Shaping a nanobody against a bacterial DUF1488 protein

A protein surface that mixes oily side chains with charged ones poses an awkward chemical problem. Covering the oily groups is favorable, but it also strips water from their polar neighbors, which then need new partners. The target here, a bacterial DUF1488 domain-containing protein, presents such a surface where a helix runs alongside beta strands.

The target sequence is: MTTRGFHRTLRGYHDGYRFVLTITSSDHDVFSYTAAVDGTEVELRPEGLIRSKSDAMQLGMAAVERHVAGLASRR

The binder is a nanobody, and its starting sequence is: EVQLVESGGGLVQAGESLRLSCAASGSISSFSYVGWYRQPPGKQREGVAAIFANIYFDYAESVKGRFAISKANAKNTVYLQMNSLRPEDTAVYYCKVIRRGVAYWGQGTQVTVSS

Co-folded model of the target and the binder:
Amino acid sequence: MTTRGFHRTLRGYHDGYRFVLTITSSDHDVFSYTAAVDGTEVELRPEGLIRSKSDAMQLGMAAVERHVAGLASRR
Amino acid sequence: EVQLVESGGGLVQAGESLRLSCAASGSISSFSYVGWYRQPPGKQREGVAAIFANIYFDYAESVKGRFAISKANAKNTVYLQMNSLRPEDTAVYYCKVIRRGVAYWGQGTQVTVSS
């Protein structure tokens, strides 16, 4: 799908933590994502251009998983 | 660390089916992403099918209705069922997973579809 003004929100659980992942795109097939875990915005790592929906979703879920892993290792 | 081993590739005729398997060394129920990519001869690697967070399934437009991704958590295995194969599906197929924010790739299995 060529995405113009694409917007999708995924909601679910990972290791018992609730996440919300939002994927957006402009007319140039450049994708962005944001994520939150239990209402806390997840830190995004700077990456190059994201050229597909799948890549944005993968990066977003990776960010969620890293964030959750940090919570699970809490003392 | 996750190790992935693909199997099930081979030479088939157009219209036939194959099922690829990807055995993982870790529990696949905890992976945020499991999926399949392919690299056709002389082309860039492209996404084929994926499961995100155990709830969202995504497919390349060229394979919708013909390919199905699935997983068996008890066997730590991801599958790609490929039906109605076409010569343009010829490629090395790679399994990919993401665990704890890190991507892991298999070494690939060759699928060749003759006309």

Residues are numbered sequentially along each chain, not by an antibody convention. All structures are computed, and each gain or loss in binding is a prediction drawn from the modelled interface, with nothing measured. Each variant is built on the current lead, the best design up to that point, and compared with it.

The first variant combines Y33R in the binder's CDR1 loop with I55V in CDR2. The starting design cannot be placed reliably on the target, so neither old residue has contacts to describe. The predicted effect is negative. The variant's placement is also uncertain, leaving no structural explanation, and the starting design remains the current lead.

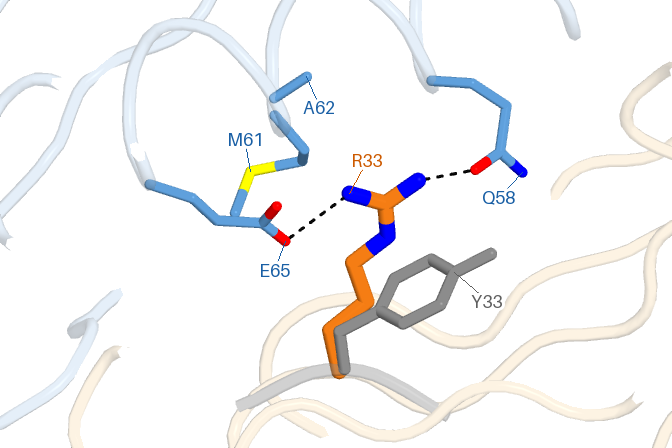
Y33R near target Gln58, Met61, Ala62 and Glu65, with the old binder laid onto the new pose, the old side chain gray, the new one orange and target residues blue. Dashes in these pictures mark polar contacts in a single prediction; the text follows the consensus of the predictions, so the two can differ.

The next variant pairs D58E in CDR2 with V102E in CDR3, again with no dependable contacts for the old residues. Here the predicted effect is positive, and the nanobody takes up a defined position. Binder Glu58 forms salt bridges with target Arg8 and Lys53 and rests against Met57, while binder Glu102 finds no consistent partner. Glutamate reaches one methylene farther than aspartate, which may bring its charge within range of the basic residues, although the pairing prevents crediting either substitution alone. Both are carried forward.

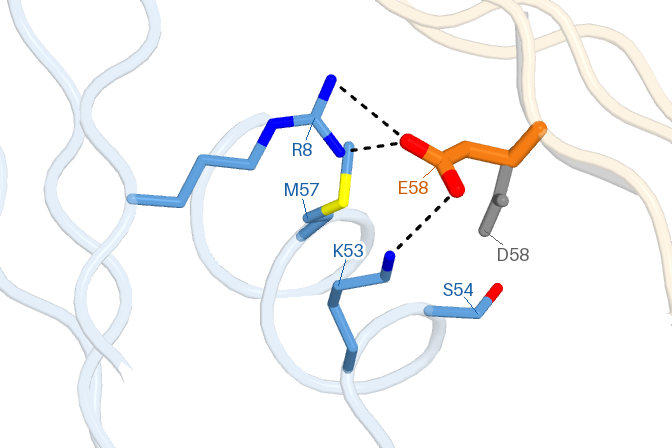
D58E with target Arg8, Lys53, Ser54 and Met57.

A53D changes a CDR2 alanine that sits against target Phe19 and Met61. The substitution has a negative predicted effect, and the binder loses its defined placement. A carboxylate is costly to remove from water, and these nonpolar neighbors probably offer nothing in return. Ala53 stays.

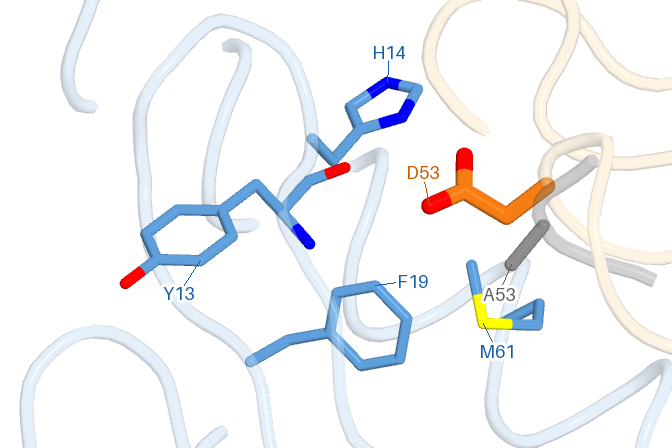
A53D with target Tyr13, His14, Phe19 and Met61.

E58F puts an aromatic ring in place of the binder glutamate that pairs with target Arg8 and Lys53 and touches Met57. Its predicted effect is negative, with no trustworthy model of the complex. Phenylalanine could suit a methionine neighbor, but it cannot form salt bridges, and their loss is the likely cost. The current lead keeps Glu58.

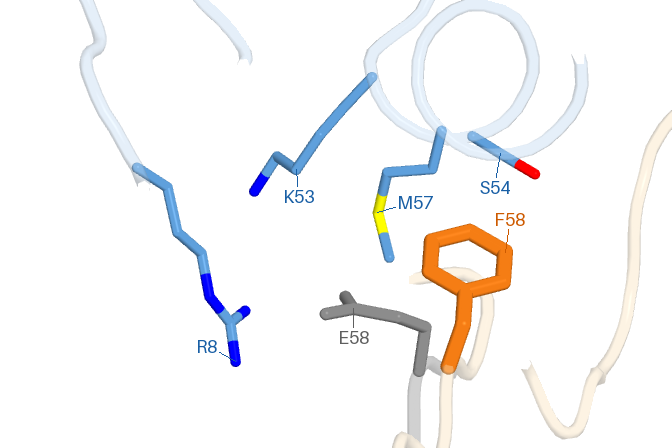
E58F with target Arg8, Lys53, Ser54 and Met57.

In CDR1, S32R replaces a serine that lies against target Met61 and Glu65 and hydrogen bonds to the latter. The predicted effect is strongly negative, and the binder no longer settles on the site. Arginine looks attractive beside a glutamate, but a position that fits serine may simply lack room for it. Ser32 is retained.

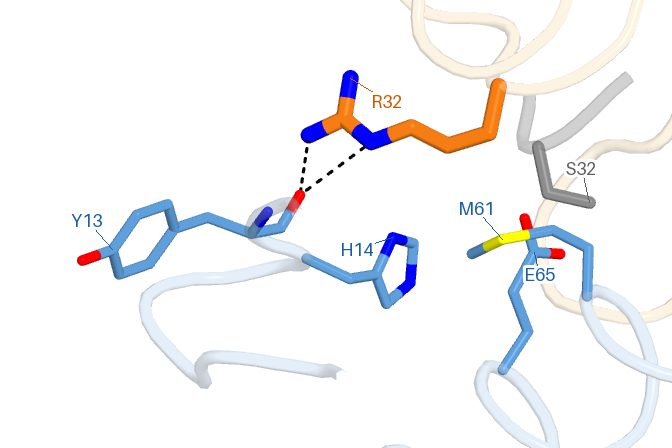
S32R with target Tyr13, His14, Met61 and Glu65.

Y33P and G101A come together. Binder Tyr33 leans on target Gln58, and Gly101 in CDR3 hydrogen bonds through its backbone to target Glu65. The pair has a strongly negative predicted effect and is dropped, leaving no reliable contacts to inspect. Proline removes the aromatic ring and constrains the backbone, while alanine disfavors some turns open to glycine, so either could be responsible.

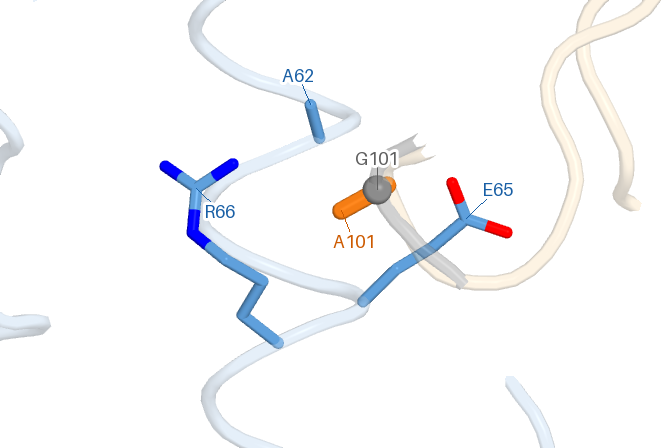
G101A near target Ala62, Glu65 and Arg66, with the variant laid onto the earlier design's pose.

Y33H alone exchanges that same tyrosine, still against target Gln58, for histidine. The predicted effect is strongly negative, and the binding position becomes uncertain. Because this substitution is isolated, it shows that the position matters in its own right. Histidine's smaller, more polar ring probably covers the helix less well, and Tyr33 stays.

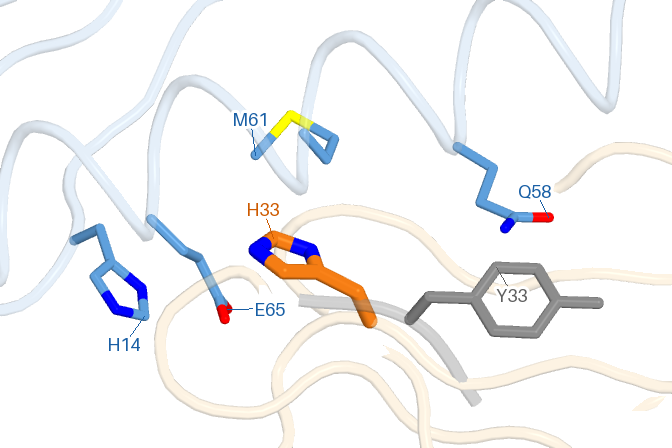
Y33H with target His14, Gln58, Met61 and Glu65.

I98L alters a CDR3 isoleucine that also touches target Gln58. This time the predicted effect is positive. Leu98 keeps that contact and extends to target Ala62, while binder Ser32 gains a backbone hydrogen bond to target Glu65. Leucine has the same size as isoleucine but branches farther from the backbone, a shape that seems to fit the helix better. The variant becomes the current lead.

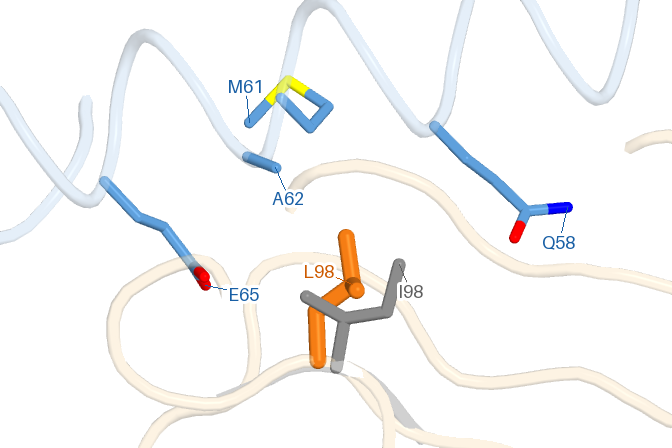
I98L with target Gln58, Met61, Ala62 and Glu65.

Y56L replaces a CDR2 tyrosine that lies along target Leu10 and Arg11 and hydrogen bonds to the Arg11 backbone. The result is a negative predicted effect. Leu56 touches target Arg8, Leu10 and Met57, but the hydrogen bond is gone, and binder Glu58 loses contact with Met57. The new nonpolar contacts apparently fail to make up for a polar link to the strand, so Tyr56 is kept.

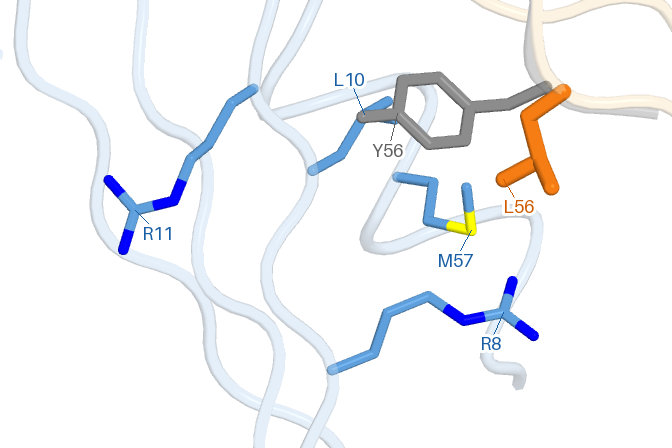
Y56L with target Arg8, Leu10, Arg11 and Met57.

At the base of CDR3, K96L replaces a lysine that hydrogen bonds to target Gln58. The predicted effect is positive. Leu96 now nestles against Gln58, and other contacts shift: binder Ser32 leaves target Glu65 to touch and hydrogen bond with His14, and the binder's framework Tyr37 gains a hydrogen bond to target Asp55. Partly burying the lysine's charge may have cost more than its hydrogen bond returned, though the wider rearrangement could also contribute. Leu96 joins the current lead.

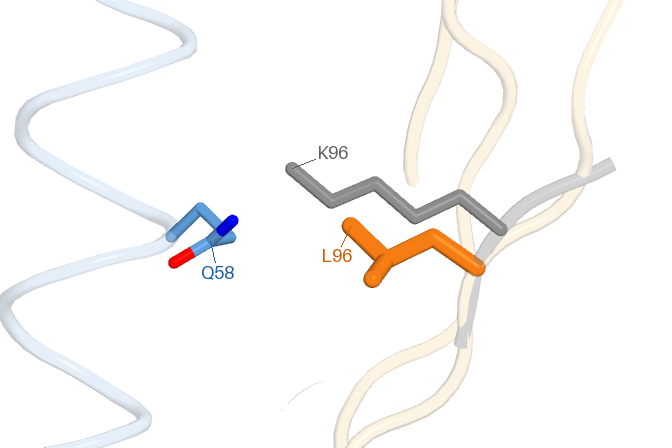
K96L with target Gln58.

L98R changes the binder leucine that, in the current lead, contacts target Met61, Ala62 and Glu65. A large negative effect is predicted, and no dependable arrangement of the two proteins emerges. Despite the nearby glutamate, a long charged side chain is probably a poor match for the methionine and alanine beneath it. Leu98 remains.

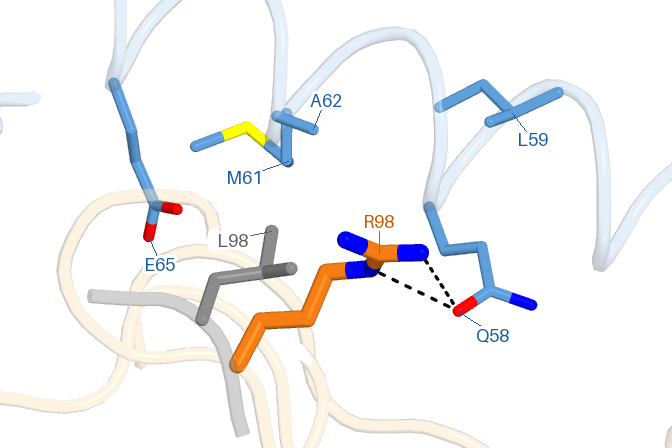
L98R with target Gln58, Leu59, Met61, Ala62 and Glu65.

F52I replaces a CDR2 phenylalanine resting on target Leu10, Met57 and Met61. The predicted effect is positive, and the substitution is carried forward. Ile52 touches the same residues, and binder Tyr33 now reaches target Met61 as well. Meanwhile, target Lys53 loses its salt bridge to binder Glu58 and ends up near the like charge of binder Lys64. The smaller side chain may let the nonpolar surfaces fit closely enough to outweigh these electrostatic costs, but the contacts alone do not settle it.

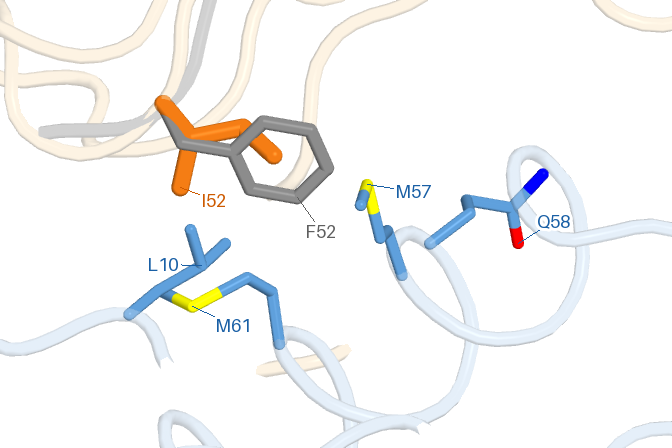
F52I with target Leu10, Met57, Gln58 and Met61.

Y33L puts leucine in place of the binder tyrosine that now covers target Gln58 and Met61. Its predicted effect is negative. Leu33 touches the same residues, while binder Ser32 trades its hydrogen bond with target His14 for one with Glu65. Binder Leu98 loses contact with Glu65, and binder Tyr37 gains a hydrogen bond to the backbone of target Ser54. Taken with the histidine result, this suggests that the site prefers tyrosine's broad ring, which is retained.

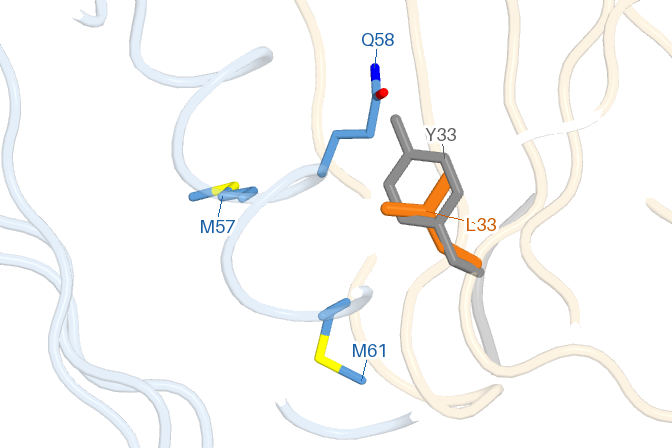
Y33L with target Met57, Gln58 and Met61.

E58M and G101M introduce methionine in two loops. Beforehand, binder Glu58 pairs with target Arg8 and touches Met57, and the backbone of binder Gly101 hydrogen bonds to target Glu65. Together they have a strongly negative predicted effect, and the complex is too uncertain to interpret. The missing negative charge, added bulk at the glycine, or both could explain it. Neither is kept.

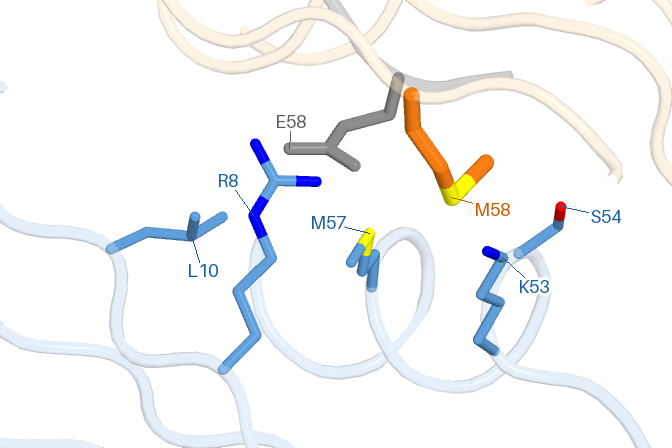
E58M with target Arg8, Leu10, Lys53, Ser54 and Met57.

Another variant joins S32Q with L96D. The binder's serine touches and hydrogen bonds to target His14, and its leucine sits against target Gln58. The predicted effect is strongly negative, with no clear placement for the binder. Glutamine may crowd a small space, and aspartate may bury a charge where leucine has already outperformed lysine, but their shares cannot be separated. The current lead stands.

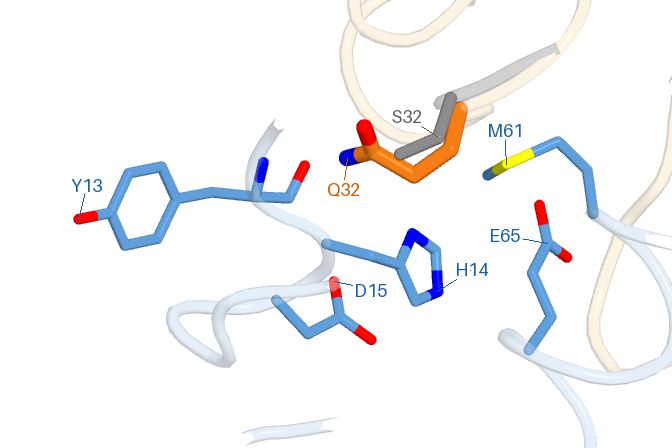
S32Q near target Tyr13, His14, Asp15, Met61 and Glu65, with the variant laid onto the earlier design's pose.

L98S swaps the binder leucine spanning target Met61, Ala62 and Glu65 for a small polar residue. The predicted effect is negative by a wide margin. Ser98 hydrogen bonds to Glu65, and binder Ser32 also bonds to that glutamate while giving up its hydrogen bond to target His14. These polar links apparently cannot replace leucine's nonpolar cover of the helix, so Leu98 stays.

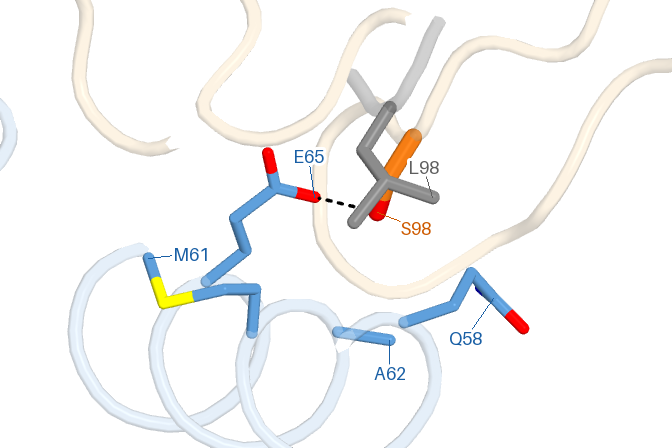
L98S with target Gln58, Met61, Ala62 and Glu65.

Y56W is paired with R99K. Binder Tyr56 lies on target Leu10 and Arg11 and bonds to the Arg11 backbone, while Arg99 in CDR3 only grazes target Glu65. The predicted effect is roughly neutral. Trp56 keeps the Leu10 contact and the hydrogen bond, and Lys99 is as peripheral as the arginine. Unlike leucine, tryptophan has a ring with a hydrogen bond donor, which may explain why it seems tolerated. The current lead is unchanged.

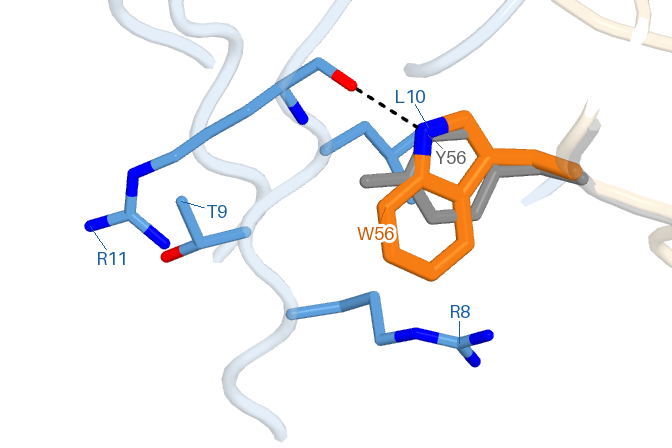
Y56W with target Arg8, Thr9, Leu10 and Arg11.

The best design overall carries F52I, D58E, K96L, I98L and V102E. Its predicted binding is far better than that of the starting design, and its interface is modelled with confidence.

Its sequence is: EVQLVESGGGLVQAGESLRLSCAASGSISSFSYVGWYRQPPGKQREGVAAIIANIYFEYAESVKGRFAISKANAKNTVYLQMNSLRPEDTAVYYCLVLRRGEAYWGQGTQVTVSS

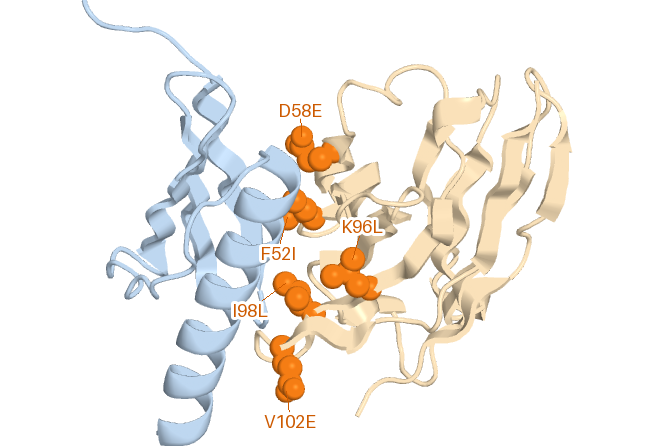
The whole final complex, with the target pale blue, the binder pale orange and the side chains that differ from the start as orange spheres.

The predictions favor a binder that covers the center of this site with well-fitted, uncharged side chains. Binder Ile52 meets target Leu10, Met57 and Met61, and the small binder Ala53 meets target Phe19. Binder Tyr33, Leu96 and Leu98 cover the target helix around Gln58, Met61 and Ala62, with a broad ring preferred at position 33 and leucine at the other two.

Around that center, the predictions favor specific polar partners: glutamate at binder position 58 for target Arg8, an aromatic hydrogen bond donor at 56 for the backbone of target Arg11, and a small serine at 32 for target His14. Binder Tyr37 bonds to target Asp55, and the binder's backbone reaches target Lys53 from Tyr59 and target Glu65 from Arg100 and Gly101. Keeping that glycine looks prudent, although it is only ever changed alongside another residue. The predictions argue against charge at binder positions 53, 96 and 98, bulk at 32, loss of the acid at 58, and trading the nonpolar contact at 98 for a hydrogen bond.